Nanobody substitutions against a plasmid maintenance system killer protein

The target, plasmid maintenance system killer protein from a Dehalococcoidia bacterium: MAIRTWGPYVGRRYIERVNILMQVRDFDELADIPPLCFHPLTGDRAGQYAIRLTGQVRLVFALTGPNAVTVEEVVDYHG

The starting nanobody and first reference, numbered sequentially along the chain: QVQLQESGGGLVQAGGSLRLSCAASGSTSSIKTMGWYRQAPGKEREFVAGIINDIVYYYADSVKGRFTISRDNAKNTVYLQMNSLKPEDTAVYYCAVDREIFFFEGFEDPDSWDYWGQGTQVTVSS

Computed backbone of the complex, before any changes:
């Protein structure tokens, strides 16, 4: 996993999203939290999911258990 | 204050499996993040795998699909299941714990972690 400095704003959103992941009873609940924009990915990333951190920045992960995620990367769709 | 006790290291043939354990004792109720690092001779200590509570998992690219981190909250113990071992996995493996949720930089920076184990040697023979 490549770690990059994303700045304090993206970092704060990351922490908030991780806390949400730790608090839900199962990840079906993520679809009921509209600001997260939880959705499956397709193509080369089939089997992975994304949630929004802020703007065009997404956290990409796989579901590896009923209440477990494996973080794959953070992606900026701006480019 | 937290004390860490690692176990499970040893000598194994390439292709084999080994399971490392790290038991945390002391003030463990506040531990959020646990992880494993390794250090091969002549190399810098590198991140292997991390876990926040028992929900969010991170792996170094070199171990994805072969290693699995897990955590037993009742025993305050973190595990590293190592399968399909290769000679390049030979290293001293260290566990570490922290009370905070780590940002990505925290996992790669050894100075981010409050508590470290003393390490356990894993040797993979060809």
């Amino acid at each position: 996993m490549a770690i990059r400095t994303w700045g304090p704003y993206v970092g704060r959103r990351y922490i908030e999203r991780v806390n949400i992941l730790m608090q839900v009873r199962d990840f079906d609940e993520l679809a009921d939290i509209p600001p997260l924009c939880f959705h499956p990915l397709t193509g080369d990333r089939a089997g992975q999911y994304a949630i929004r951190l802020t703007g065009q920045v997404r956290l990409v992960f796989a579901l590896t258990g009923p209440n477990a995620v494996t973080v794959e990367e953070v992606v900026d769709y701006h480019g | 204050q937290v004390q860490l006790q690692e176990s499970g290291g040893g000598l194994v043939q390439a292709g084999g499996s080994l399971r490392l354990s790290c038991a945390a004792s002391g003030s463990t109720s506040s531990i959020k993040t646990m992880g494993w690092y390794r250090q091969a001779p002549g190399k810098e200590r590198e991140f292997v795998a991390g876990i926040i509570n028992d929900i969010v998992y991170y792996y170094a690219d070199s171990v994805k699909g072969r290693f699995t981190i897990s955590r037993d909250n009742a025993k305050n113990t973190v595990y590293l299941q190592m399968n399909s071992l290769k000679p390049e996995d030979t290293a001293v493996y260290y566990c570490a714990v922290d009370r905070e949720i780590f940002f990505f930089e925290g996992f790669e920076d050894p100075d981010s972690w409050d508590y470290w184990g003393q390490g356990t040697q894993v040797t993979v023979s060809s």

Every structure here is computed, and every binding outcome is a prediction from a modelled interface, not a measurement.

1. Does p.Asp54Ala + p.Tyr59Arg give the nanobody better affinity than the reference? No, predicted affinity is poorer. In the binder's CDR2 loop, Asp54 only grazes target Asn67 and Ala68, while Tyr59 lies against target Thr70. The candidate has no reliable pose. Trading that ring for a flexible, charged chain may be the problem, but the substitutions cannot be separated.

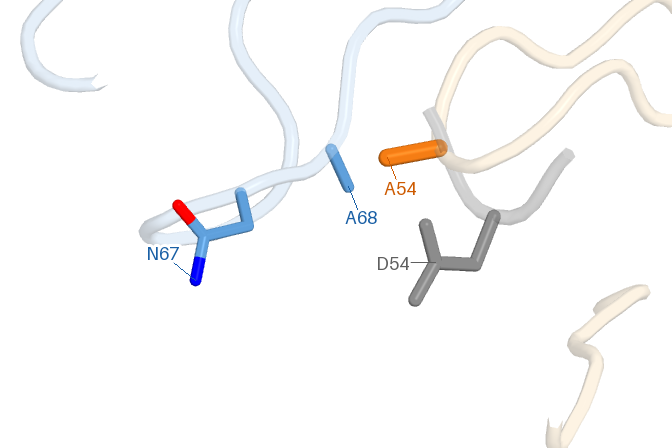
The p.Asp54Ala site beside target Asn67 and Ala68, with the old side chain gray, the new one orange and target residues blue. The close-ups each come from a single predicted structure, whose polar contacts are dashed; the description keeps to bonds found in a majority of the models.

2. Does p.Asn53Asp + p.Tyr58Arg give the target a stronger partner? No, the model predicts a weaker one. In the reference's CDR2, Asn53 rests on target Met22, and Tyr58 covers target Val71 and hydrogen-bonds to target Tyr14. The candidate's placement is uncertain. Each substitution brings charge to a nonpolar contact, which is probably unfavorable.

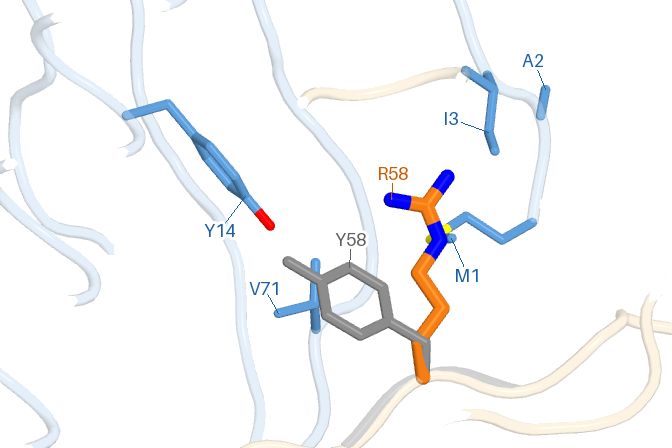
The p.Tyr58Arg site, overlaid on the earlier pose, near target Tyr14 and Val71.

3. Would ordering p.Ile52Lys + p.Phe107Tyr give a better binder? No, a far worse one is expected. Binder Ile52 in CDR2 leans on Met22 of the target's helix, whereas Phe107 in CDR3 has no lasting contact. No dependable complex emerges. A charged lysine beside methionine is the likelier cause, though an indirect effect on CDR3 remains possible.

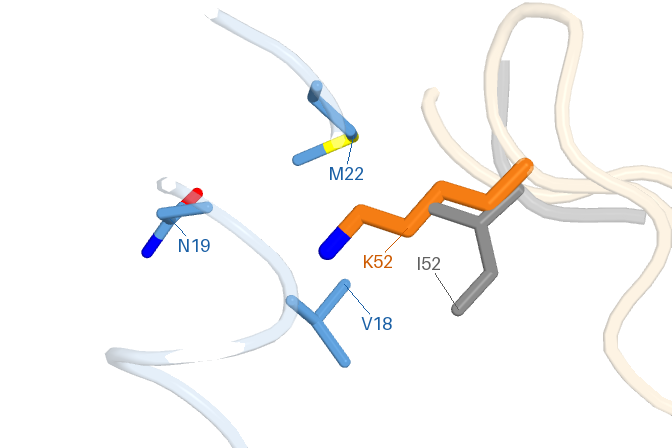
The p.Ile52Lys site, overlaid on the earlier pose, near target Val18, Asn19 and Met22.

4. Does p.Val56Ile + p.Phe104Ile cost anything in binding? Yes, a great deal of predicted binding is lost. In the reference, CDR2 Val56 meets target Val69, and CDR3 Phe104 meets target Val71 and Val74, all strand residues. The candidate cannot be placed with confidence. Both replacements are hydrophobic, so shape may matter more here than oiliness alone.

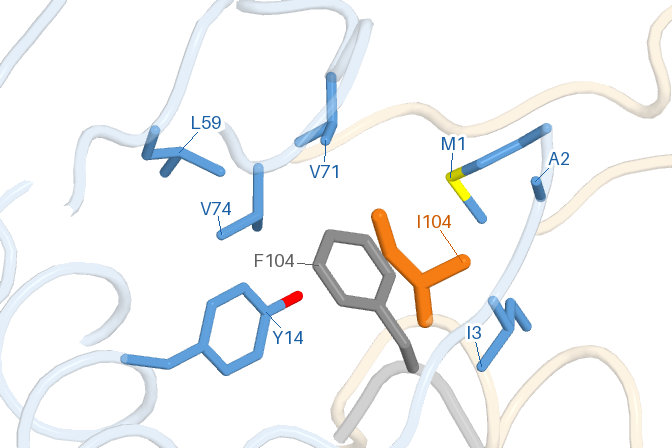
The p.Phe104Ile site, overlaid on the earlier pose, near target Tyr14, Val71 and Val74.

5. Does p.Phe104Pro make this a weaker binder? No, it is predicted to be stronger. Like the phenylalanine, binder Pro104 touches target Val71 and Val74, and it also reaches target Tyr14 and Glu73. Its compact ring may fit well while stiffening CDR3. The gain comes even though binder Ile101 leaves target Ile15 and Met22, and binder Glu105 loses its hydrogen bond to target Thr5. This candidate becomes the reference.

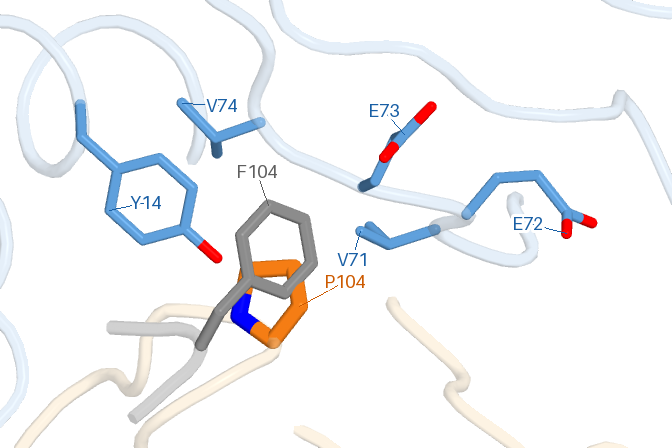
The p.Phe104Pro site, with the old binder overlaid on the new pose, near target Tyr14, Val71, Glu73 and Val74.

6. Does p.Tyr58Pro improve on the reference's affinity? No, computed affinity is far poorer, with no trustworthy pose. Binder Tyr58 lies on target Val71, right beside binder Tyr57, whose backbone pairs with the target's strand. Proline removes the aromatic ring and restricts the backbone, so it could spoil both packing and pairing.

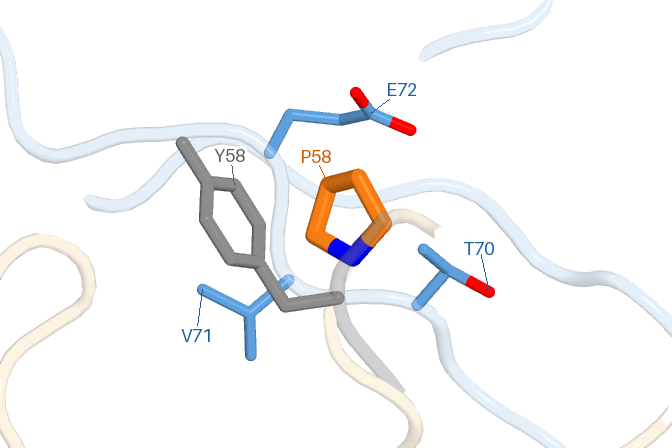
The p.Tyr58Pro site near target Thr70, Val71 and Glu72.

7. Does the target gain a stronger partner from p.Phe103Val + p.Glu105Ala? No, a weaker one is predicted. In CDR3, Phe103 spreads across target Ala2, Trp6, Val10, Gly11, Tyr14 and Val74, but valine reaches only Trp6 and Tyr14. Binder Glu105 touches target Thr5 and hydrogen-bonds to target Trp6, while alanine makes no stable contact. Binder Pro104 also leaves target Glu73. Both replacements appear too short to maintain this surface.

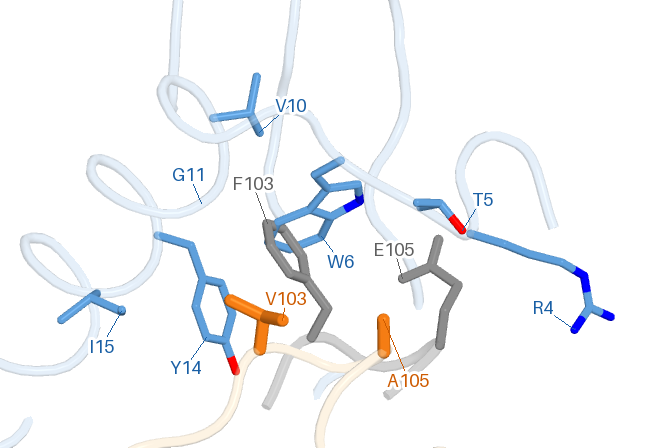
The p.Phe103Val + p.Glu105Ala sites near target Thr5, Trp6, Val10, Gly11 and Tyr14.

8. Would p.Tyr57Thr + p.Tyr58Glu be a better binder to order? No, it is predicted to be much worse. Binder Tyr57 lies over target Ala68, Val69 and Thr70 and forms backbone hydrogen bonds with target Val69 and Val71. The candidate has no convincing pose. Threonine could in principle keep those bonds, so glutamate replacing the ring against target Val71 is a plausible, unproven cause.

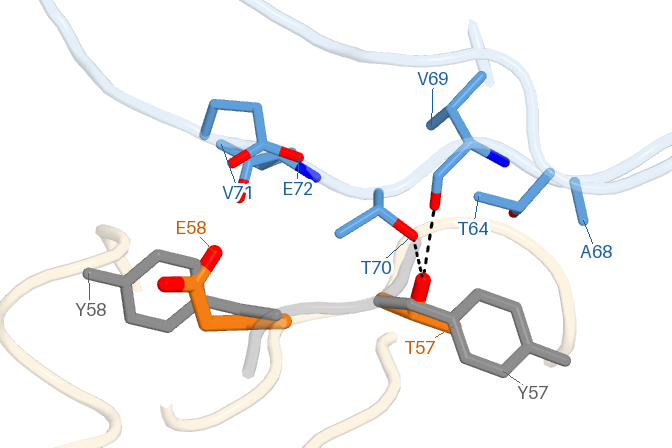
The p.Tyr57Thr + p.Tyr58Glu sites along target Ala68 to Glu72.

9. Is there a binding cost to p.Ile52Thr + p.Tyr59Val? Yes, the predicted loss is large. Binder Ile52 offers target Met22 a hydrocarbon surface, and binder Tyr59 covers target Thr70. Threonine is smaller and more polar than isoleucine, and valine lacks tyrosine's reach. With the pose unresolved, either change could be responsible.

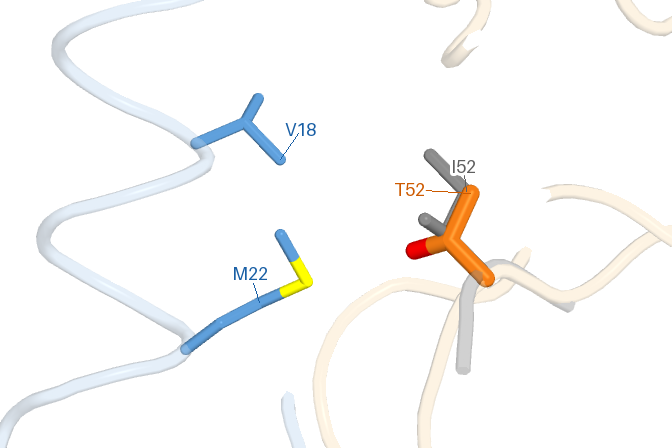
The p.Ile52Thr site, overlaid on the earlier pose, near target Val18 and Met22.

10. Does p.Ile101Thr + p.Phe103Tyr weaken the binder? Yes, it is weaker in the prediction. Binder Ile101 in CDR3 sits on Tyr14 and Val18 of the target's helix, and binder Phe103 occupies the patch around target Trp6 and Tyr14. No clear pose results. Each substitution brings a hydroxyl to a largely nonpolar surface, where it may lack a hydrogen-bond partner.

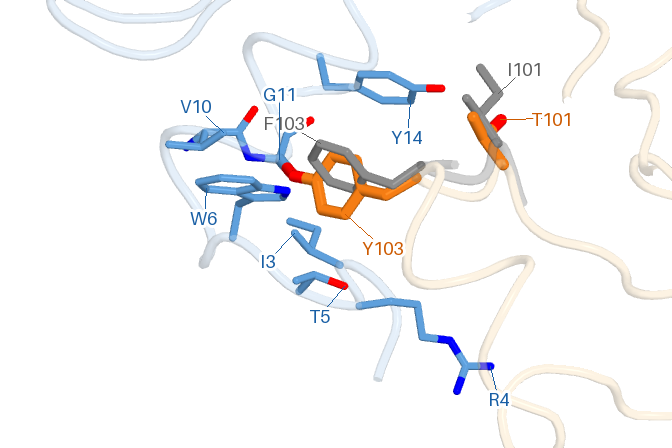
The p.Ile101Thr + p.Phe103Tyr sites near target Trp6, Val10, Gly11 and Tyr14.

11. Does p.Tyr57Phe + p.Tyr58Asp bring better affinity than the reference has? No, modelled affinity is much poorer, and the binder's position is uncertain. Phenylalanine keeps the ring that binder Tyr57 lays on the target's strand. Aspartate is the more drastic change, replacing Tyr58 with a short, charged group beside target Val71, which makes it the likelier cause.

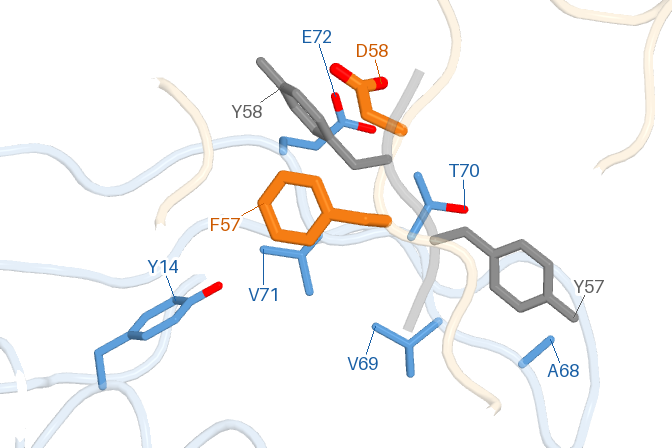
The p.Tyr57Phe + p.Tyr58Asp sites near target Tyr14 and Ala68 to Glu72.

12. Does p.Ile55Tyr + p.Phe103Ala offer the target a stronger partner? No, a far weaker one is expected. Binder Ile55 in CDR2 touches target Met22 and Asn67 and makes a backbone hydrogen bond with target Val69. Tyrosine may crowd that spot, while alanine gives up most of the side chain that binder Phe103 sets against target Trp6 and Tyr14. No reliable pose is available to distinguish these explanations.

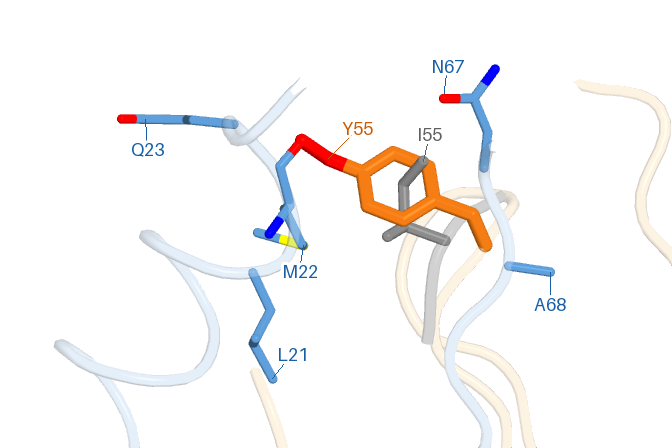
The p.Ile55Tyr site near target Leu21, Met22, Asn67 and Ala68.

13. Would ordering p.Asp54Asn + p.Tyr57Gln yield a better binder? Yes, the prediction is for a better one. Binder Asn54, like the aspartate, only brushes target Asn67. Binder Gln57 keeps the backbone bonds to target Val69 and Val71 and exchanges ring packing for a hydrogen bond to target Thr70. Binder Val56 shifts from target Val69 to Met22. Glutamine's amide seems suited to the threonine hydroxyl, although removing the charge at binder position 54 may contribute. Both substitutions pass into the reference.

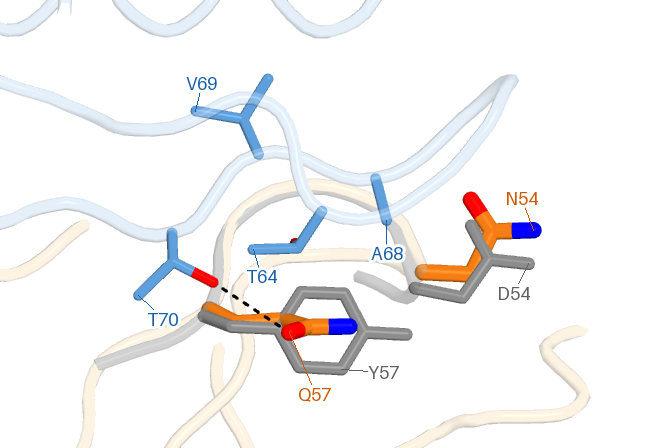
The p.Asp54Asn + p.Tyr57Gln candidate near target Thr64, Ala68, Val69 and Thr70.

14. Does p.Asn53Leu + p.Ile55Ser sacrifice any binding? Yes, predicted binding falls. Binder Leu53 still touches target Met22, but Ser55 loses isoleucine's contact there and keeps only the backbone bond to target Val69. Binder Ile52 also leaves Met22, and binder Ile101 leaves target Val18. Binder Val56 gains target Val18 and Val71, and binder Pro104 gains target Glu72, but these apparently do not make up for the lost nonpolar cover.

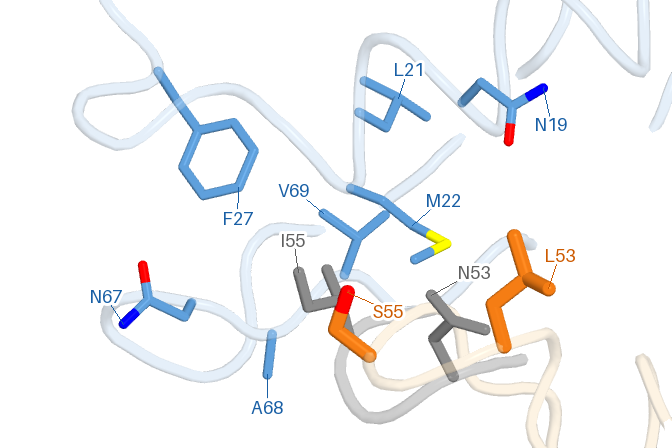
The p.Asn53Leu + p.Ile55Ser sites near target Leu21, Met22, Asn67 and Val69.

15. Is the binder weaker with p.Gln57Thr + p.Tyr58Pro? Yes, it is predicted to be far weaker, with no settled pose. Threonine may be too short to reproduce the hydrogen bond from binder Gln57 to target Thr70, and proline again takes the binder's ring off target Val71. That proline alone causes a large predicted loss in candidate 6, so little can be inferred about the threonine.

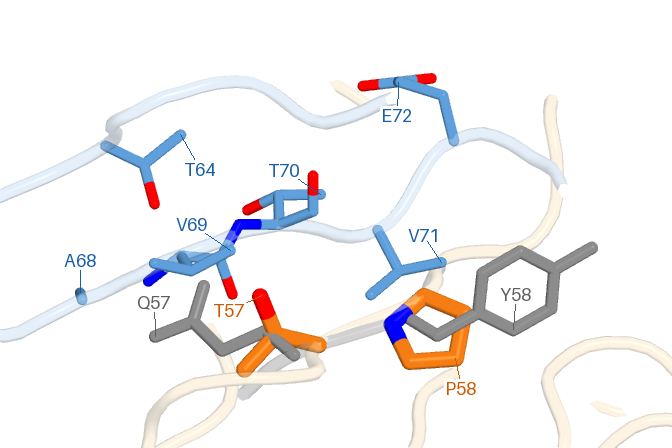
The p.Gln57Thr + p.Tyr58Pro sites, overlaid on the earlier pose, near target Thr64, Val69, Thr70 and Val71.

16. Does p.Ile55Val + p.Phe103Met give better affinity than the reference? Yes, predicted affinity is better. Binder Val55 preserves the contact with target Met22 and the backbone bond to target Val69. Binder Met103 keeps target Trp6 and Tyr14 and trades Gly11 for Val74, perhaps because its long, flexible, nonpolar chain adapts to the surface. Binder Ile52 gains target Val18, and binder Gln57 gains a hydrogen bond to target Thr64. Binder Val56 returns from target Met22 to Val69, and binder Pro104 leaves target Val71. Neither substitution can be credited alone, and both enter the reference.

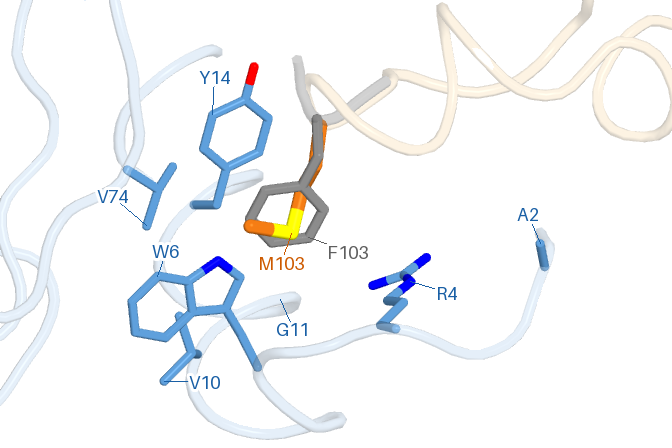
The p.Phe103Met site near target Trp6, Gly11, Tyr14 and Val74.

17. Does p.Pro104Ala provide a stronger partner for the target? No, the model predicts a much weaker one. Binder Pro104 rests on target Tyr14, whereas alanine holds no consistent contact, and binder Ile52 also loses target Met22. Since proline likewise outperforms phenylalanine here, its ring and backbone constraint probably matter more than small size.

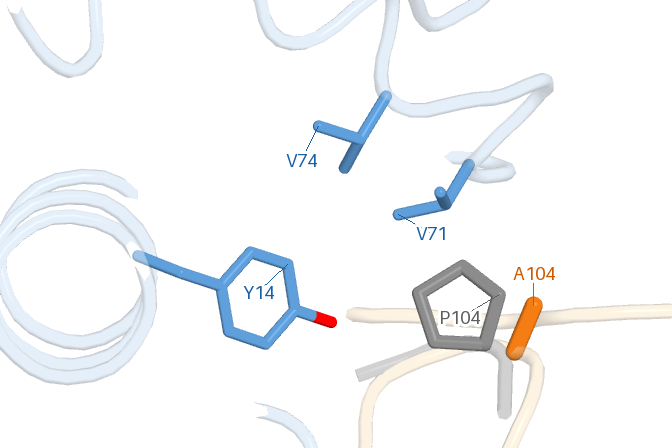
The p.Pro104Ala site near target Tyr14, Val71 and Val74.

The best design overall is candidate 16, carrying p.Asp54Asn + p.Ile55Val + p.Tyr57Gln + p.Phe103Met + p.Phe104Pro. It has a confidently modelled interface and is predicted to bind far better than the starting nanobody.

Its sequence: QVQLQESGGGLVQAGGSLRLSCAASGSTSSIKTMGWYRQAPGKEREFVAGIINNVVQYYADSVKGRFTISRDNAKNTVYLQMNSLKPEDTAVYYCAVDREIFMPEGFEDPDSWDYWGQGTQVTVSS

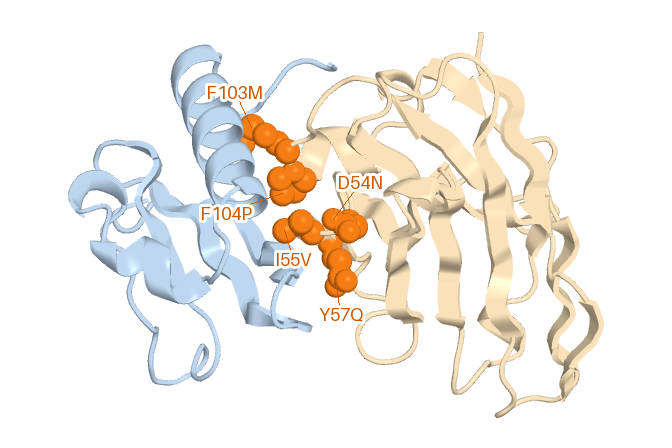
The final complex, with the target pale blue, the binder pale orange and side chains that differ from the start as orange spheres.

Along the target's strand, the predictions favor a CDR2 whose backbone pairs with Val69 and Val71 through binder positions 55 and 57. Glutamine at 57 adds hydrogen bonds to target Thr64 and Thr70. The binder retains Val56 against target Val69, Tyr58 against Val71 and Tyr59 against Thr70, while framework Lys64 forms a salt bridge with target Glu72.

On the target's helix and nearby loop, the predictions favor nonpolar side chains of moderate size. Binder Ile52 and Val55 cover target Met22, with binder Asn53 alongside, and binder Ile101 covers target Tyr14, Ile15 and Val18. Binder Met103 spans target Trp6, Tyr14 and Val74, and binder Pro104 sits on Tyr14. Proline at 104 is the only predicted gain isolated to a single substitution.

The predictions argue against proline at binder position 58 and alanine at 104. Less firmly, because the evidence comes from paired substitutions, they disfavor charge at 58, polar replacements at 52, 55 and 101, loss of the ring at 59, and short side chains or tyrosine at 103.